# Side-chain swaps in a minibinder against a Pseudomonas Ig-like domain

Target sequence: MKKMTAEKNDLPVPVIIEPAEGATVGRRPLISGTAEPAGDIVEVFKVAGTQLLRATVAADGLWSGALENLATGQHTITAKLVRGNQSSAWSPQRSFTVE

Starting binder sequence: NQDYATDSRIFRRIVRRLRRLMEARGEMSPEIRRLFRRVARAKSDQEARALFRRIIRLQREARQ

Predicted starting complex, target first:
């Protein structure tokens, strides 16, 4: 039964690289990673929360965006690739602490 | 001092971290290893980023 994988959401899942898992960062951290194809959008969200940023995948496959004034404490984020009305699956979660 | 836009230090950090991730996932073919070495030795950011794009494409293909 291949319908779930074949119908639509075969977009590549982006990879979150920074912050590293469990890192401690300031209140304006850079969120970055890789994805393909270039030109598509990566949307980063708080798990069970709001969108934190959108970034365009650059020609080299890198995407990044700086956040502003995150609350201190632990944060968990995830990302997906978006192309028009299509979205990839969610990336593995990434956790870090803001001080 | 927080300008991370097109910063080559940010790029190089991500290259190192992707390499480590790919090692952990068994995705380091001989071709990909050569490309990472070429990224490290590249004489310009433009060349390094073009080589990095090839790594990302090969990574996707290796996951098939």
């Amino acid at each position: 039964m291949k319908k779930m994988t074949a119908e639509k959401n075969d977009l590549p899942v982006p990879v979150i690289i920074e912050p590293a898992e469990g890192a401690t960062v300031g209140r304006r951290p850079l969120i970055s990673g890789t994805a393909e194809p270039a030109g598509d959008i990566v949307e980063v969200f708080k798990v069970a929360g709001t969108q934190l940023l959108r970034a365009t995948v650059a020609a080299d496959g890198l995407w990044s965006g700086a956040l502003e004034n995150l609350a201190t404490g632990q944060h968990t984020i995830t990302a997906k690739l978006v192309r028009g009305n299509q979205s990839s699956a969610w990336s593995p979660q990434r956790s870090f602490t803001v001080e | 001092n927080q300008d991370y836009a097109t910063d080559s230090r940010i790029f190089r950090r991500i290259v190192r971290r992707l390499r480590r991730l790919m090692e952990a996932r068994g995705e380091m073919s001989p071709e990909i290893r050569r490309l990472f070495r070429r990224v490290a030795r590249a004489k310009s950011d433009q060349e390094a980023r073009a080589l990095f794009r090839r790594i990302i494409r090969l990574q996707r293909e290796a996951r098939q």

The target was a bacterial Ig-like domain-containing protein from Pseudomonas, possibly one domain of it, and the binder was a helical miniprotein of 64 residues. The site combined target strand residues V15 to E18, L30, S32, T34, A55, T56, A58, G61 to S64 and R94 with loop residues P12, A35, E36, A59 and D60.

Every structure and every effect on binding described here came from computation, and none from experiment. At each step a script made one or more swaps in the best binder so far, called the baseline.

## Binder helices 1 and 3

The first step was F52L, in helix 3. The starting binder had no reliable placement on the target, so none of its residues had assignable contacts. Against the baseline, F52L was predicted to leave binding about unchanged. The variant could not be placed either, and was set aside.

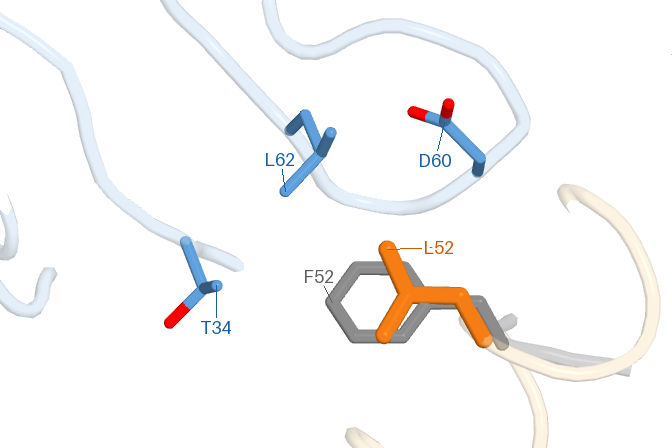
F52L near target T34, D60 and L62, with the old side chain in gray, the new one in orange and target residues in blue. Dashes in these pictures mark polar contacts in a single prediction; the text counts only contacts that most of the models share.

The next step combined I10E in helix 1 with R49F and F52R in helix 3. In the model, these swaps appeared to leave the binder worse at binding the target. Charging two hydrophobic positions may have been costly, but with no dependable pose there were no contacts to support that explanation.

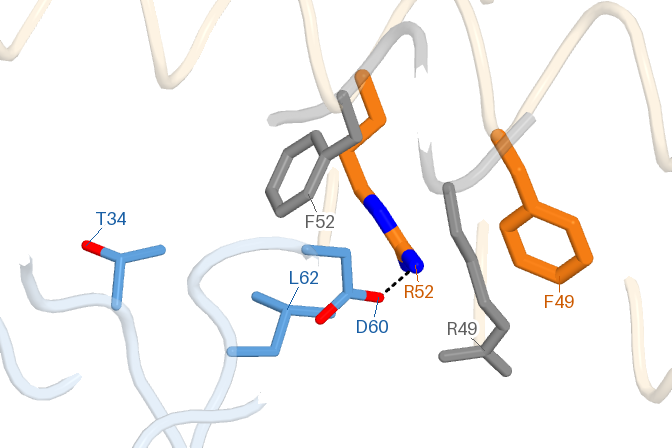
F52R and R49F near target T34, D60 and L62.

R13M and R17Y replaced two helix 1 arginines, neither with known partners. Once they were introduced, the predicted interaction weakened. The binder's position remained uncertain, and the loss of positive charge was only a possible cause.

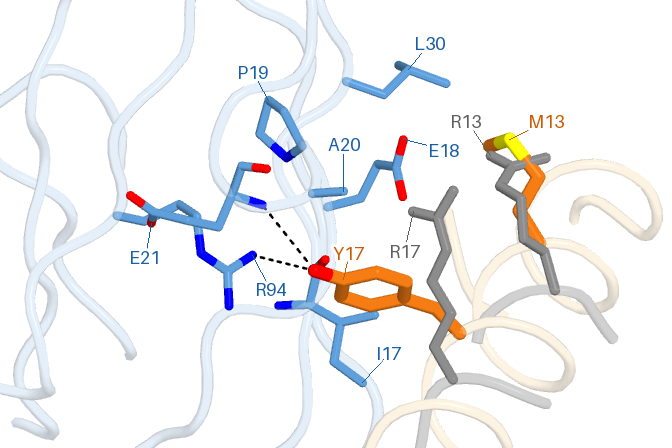
R17Y and R13M near target I17, E18, L30 and R94.

F52I and R53F altered adjacent helix 3 residues in the same unplaced baseline. Predicted binding stayed about where it was. A branched side chain with an aromatic neighbour was not enough to settle the binder on the target.

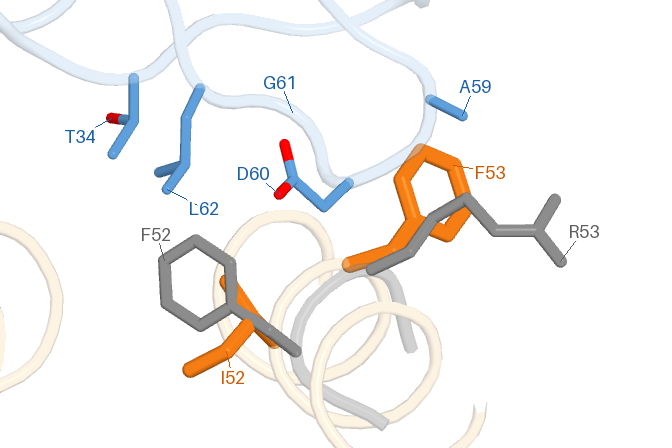
R53F and F52I near target T34, A59, D60, G61 and L62.

R13K and R53A kept one positive charge and removed another. Versus the baseline, this variant was predicted to be about as good a binder. It too lacked a credible pose, so the tie said little about either arginine, and the starting sequence was retained.

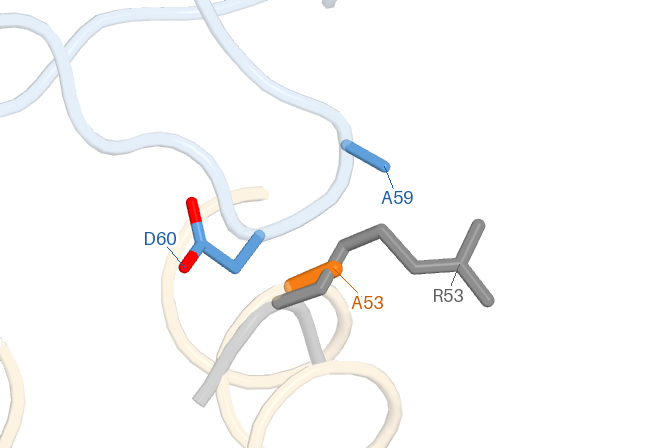
R53A near target A59 and D60.

L18F, F52M and I56V then reshaped three hydrophobic residues, none yet assigned a contact. The modelled interface after these swaps was far more stable, and the variant became the baseline. The binder now had a defined position, with F18 against target I17 and T34, M52 against target L62, and V56 against target T34, E36 and G61. The new shapes plausibly let both helices lie closely on the target and shield its nonpolar atoms from water, although no swap could be credited alone.

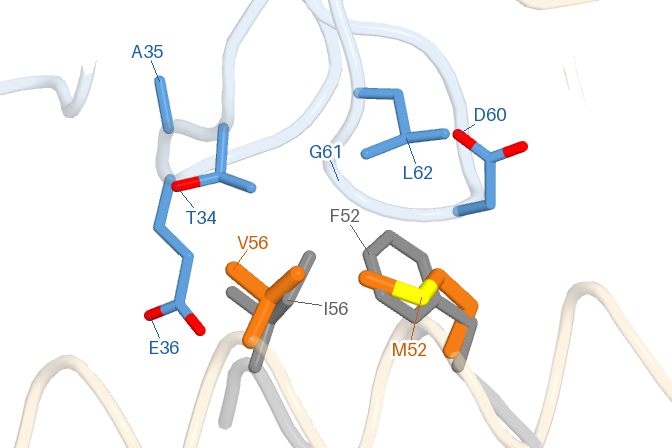
I56V and F52M near target T34, E36, G61 and L62.

M52L changed the methionine resting on target L62. Against the new baseline, it was predicted to give a poorer binder, and M52 was kept. L52 touched target D60 as well as L62, but binder L21 lost target I17, V56 lost target G61, and R60 lost its salt bridge to target E36. Branched leucine may have seated the helices differently from flexible, unbranched methionine, so that a local gain cost contacts elsewhere.

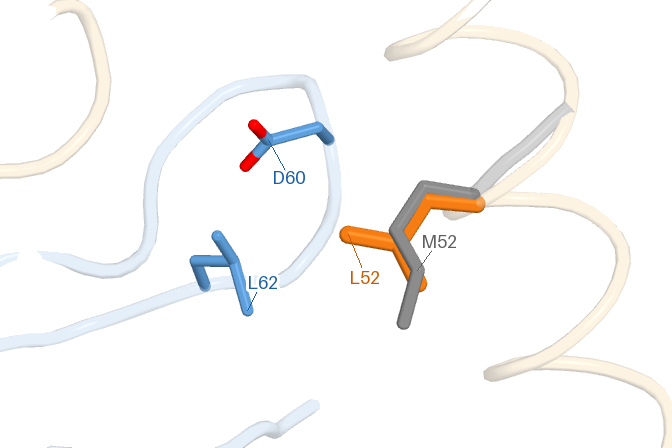
M52L near target D60 and L62.

## The rim of the site

R25P replaced a helix 1 arginine that lay close to the like charge of target R94. In the model, it appeared to leave the binder far worse at binding, and no reliable pose survived. Proline cannot donate a backbone hydrogen bond, so distortion of the helix probably outweighed any relief of repulsion.

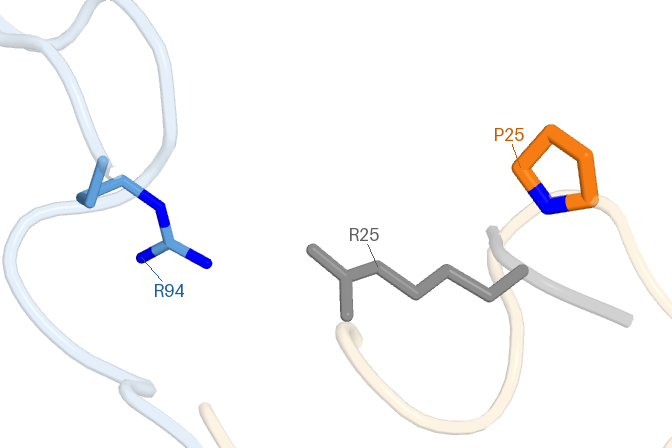
R25P, overlaid on the baseline's pose, near target R94.

R25K changed the same residue and came with R60W, in helix 3. Binder R60 had rested on target P12 and E36, forming a salt bridge with the latter. Once the pair was introduced, the computed interaction weakened. K25 made no lasting contact, while W60 kept the packing but could not form the salt bridge. Binder L21 also lost target I17, V56 lost target E36, and R57 lost a hydrogen bond to the E36 backbone. The looser hold around E36 was a likely cause, though the swaps were not separated.

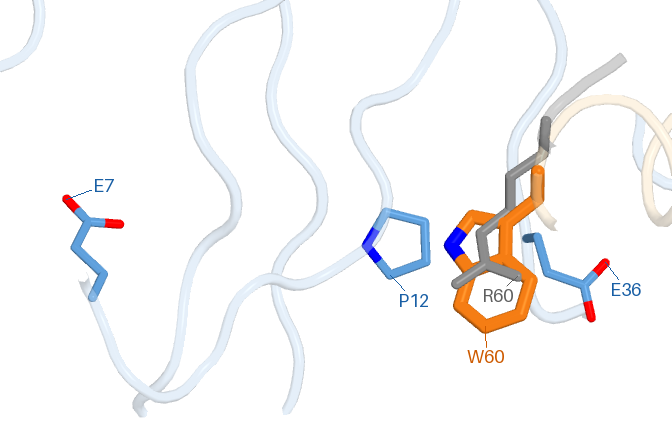
R60W near target E7, P12 and E36.

## Around target D60 and L62

D3G altered a binder loop residue with no persistent contact, and F11E replaced a helix 1 ring lying on target L62. Predicted binding fell steeply, and the binder could no longer be placed. Putting a carboxylate against a leucine, near acidic target D60, seemed the likelier cause, although a more flexible loop could have contributed.

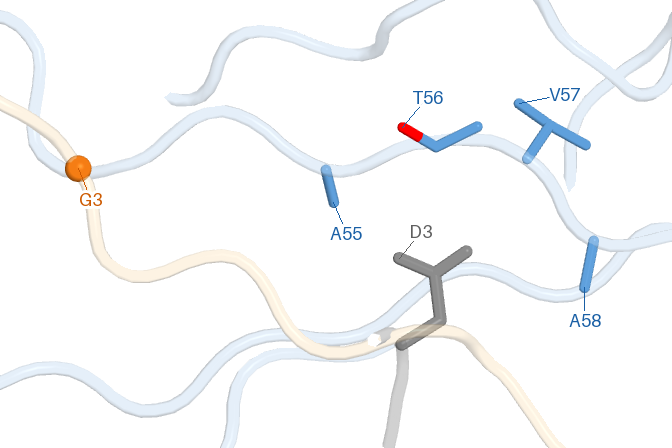
D3G, overlaid on the baseline's pose, near target A55, T56, V57 and A58.

V56F changed the valine that met target T34, E36 and G61. Versus the baseline, the variant was predicted to be a much weaker binder. F56 kept target T34 and G61, left E36, and reached A35, P37 and D60. Binder I10, R13 and R53 gained packing on target L30, E18 and A59, respectively, and R25 moved away from target R94. However, binder L21 lost target I17, and R53 lost its backbone hydrogen bond with target D60. The ring was probably too bulky and shifted the whole binder, so its wider reach did not mean a better fit.

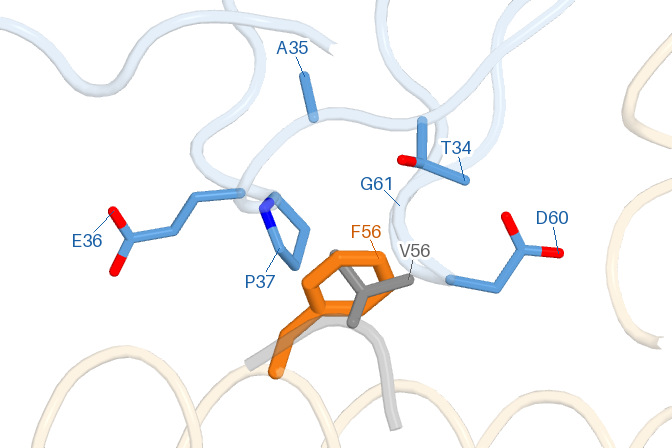
V56F near target T34, A35, E36, P37, D60 and G61.

R49K replaced a helix 3 arginine that both lay against target D60 and formed a salt bridge with it. The modelled interface after this swap was more stable, and K49 entered the baseline. The lysine still touched D60, but without the salt bridge. Binder R13 gained packing on target L30, while R57 lost its hydrogen bond to the backbone of target E36. These contacts did not readily explain the gain, but they suggested that the salt bridge was dispensable.

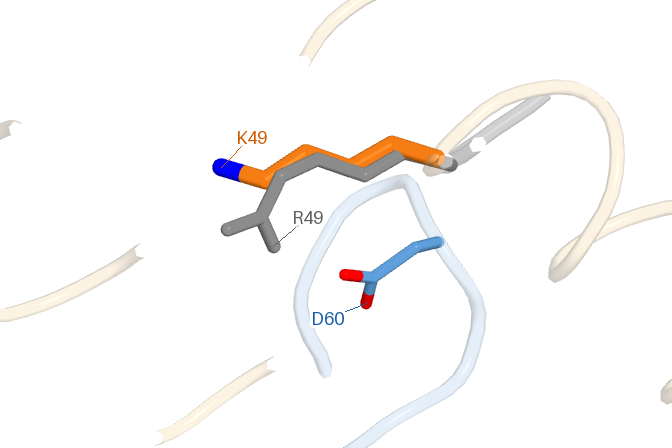
R49K near target D60.

## The target's strand surface

R13H, L21Y and R25E came together in helix 1. R13 had formed a salt bridge with target E18 and touched L30, L21 had rested on target I17, and R25 had sat near target R94. Against the baseline, the three swaps were predicted to give a poorer binder. H13 touched and hydrogen-bonded to E18, Y21 met target V15 as well as I17, and binder Q59 gained a hydrogen bond to target T34. E25 found no steady partner, despite its charge being opposite to that of R94. Losing the E18 salt bridge may have outweighed the gains, but no swap was isolated.

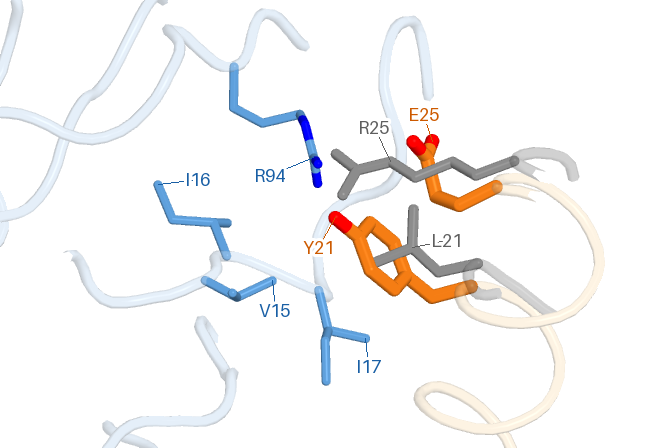
L21Y and R25E near target V15, I16, I17 and R94.

F18G and V56Y changed two residues that shared target T34, with F18 also covering target I17, and V56 meeting target E36 and G61. In the model, they appeared to leave the binder far worse at binding, with no trustworthy pose. Glycine removed a large hydrophobic surface and tends to destabilize helices, while tyrosine probably crowded position 56 as phenylalanine had. Either could have sufficed.

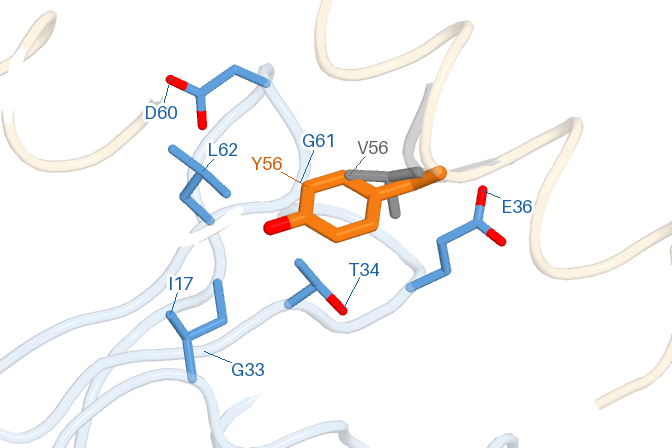
V56Y, overlaid on the baseline's pose, near target T34, E36, G61 and L62.

R17L, F18W and M52F followed. R17 had packed against target E18 and paired with its charge, F18 had covered target I17 and T34, and M52 had touched target L62. Once these swaps were introduced, the predicted interaction weakened sharply, and the binder's placement became uncertain. The loss of a salt bridge and extra bulk at two packing positions were both plausible causes, and could not be told apart.

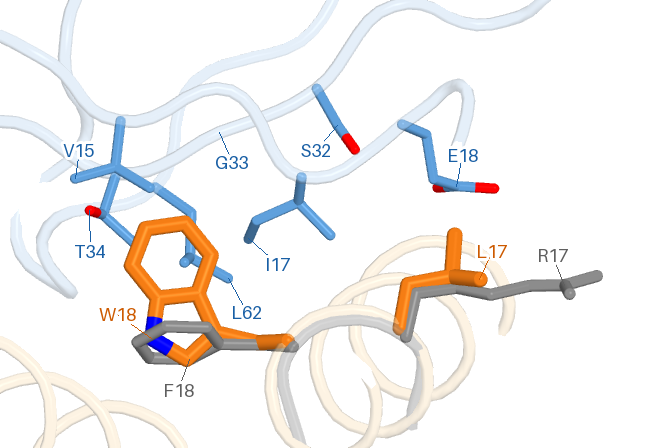
F18W and R17L, overlaid on the baseline's pose, near target I17, E18, T34 and L62.

F11Y and I14M were chemically modest swaps in helix 1. In this baseline, F11 lay against target D60 and L62, and I14 against target L30, S32 and L62. Predicted binding dropped greatly, again without a dependable pose. The patch around L62 may have had little room for an added hydroxyl or a longer side chain, though neither was tried alone.

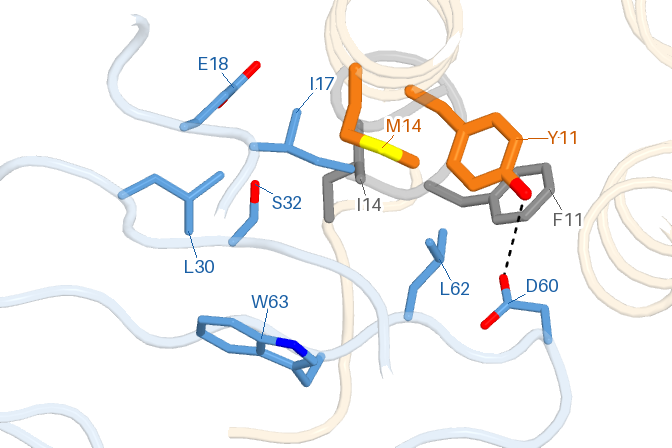
I14M and F11Y near target L30, S32, D60 and L62.

R9P changed a helix 1 residue with no stable target contact, and Q59H a helix 3 residue that only grazed target V15 and T34. Versus the baseline, this variant was predicted to be the stronger binder, and both swaps were kept. P9 remained free of steady contacts and H59 just brushed V15. Elsewhere, binder N1 and R53 gained hydrogen bonds to the backbone of target S64 and A59, respectively. The benefit therefore seemed indirect. Proline is more easily accommodated near the start of a helix and might have repositioned the preceding loop, but its effect was not separated from that of H59.

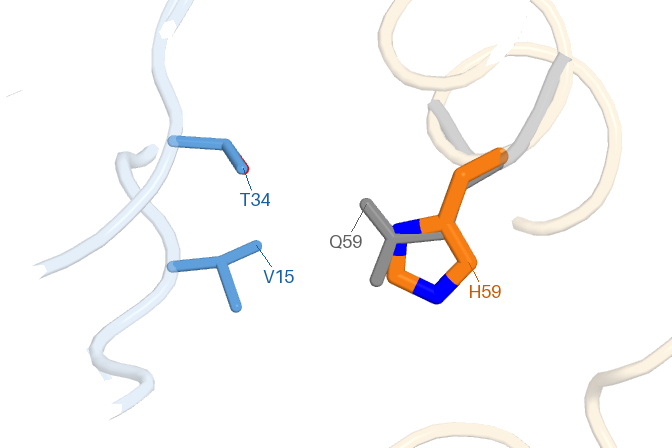
Q59H near target V15 and T34.

## What the target wants from a binder

The best design carried R9P, L18F, R49K, F52M, I56V and Q59H. It had a confidently modelled interface and was predicted to bind far better than the starting sequence.

Final binder sequence: NQDYATDSPIFRRIVRRFRRLMEARGEMSPEIRRLFRRVARAKSDQEAKALMRRIVRLHREARQ

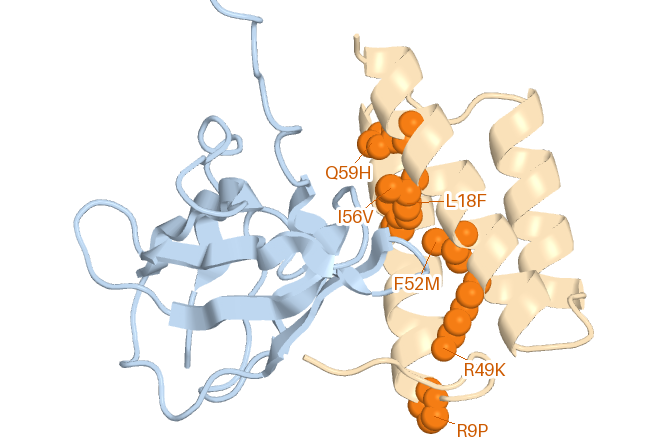
The whole final complex, with the target in pale blue, the binder in pale orange and side chains that differ from the start as orange spheres.

The predictions favored a hydrophobic centre with closely matched shapes. Binder F11, I14 and M52 gathered around target L62, F18 and L21 covered target I17, and V56 fitted against target T34, E36 and G61. Single swaps supported flexible methionine over leucine at position 52, and small valine over phenylalanine at 56. The case for phenylalanine at 11 and 18 and isoleucine at 14 rested on combined swaps.

Around that centre, the predictions favored positive side chains facing the target's acidic residues: binder R13 and R17 at target E18, R60 at target E36, and lysine rather than arginine at position 49, beside target D60. Hydrogen bonds to the target backbone completed the interface, from binder N1 to T56 and S64, and from binder R53 to A59 and D60.

The predictions argued against an aromatic ring at binder position 56 and proline at 25 and, less directly, against charging or enlarging the hydrophobic centre or removing the arginines at E18 and E36. Like-charge pairs remained between binder R25 and target R94 and between binder D3 and target D60, and no variant that altered either residue improved predicted binding. What the predictions favored was a close fit of both helices at once, which extra contacts at one position could not replace.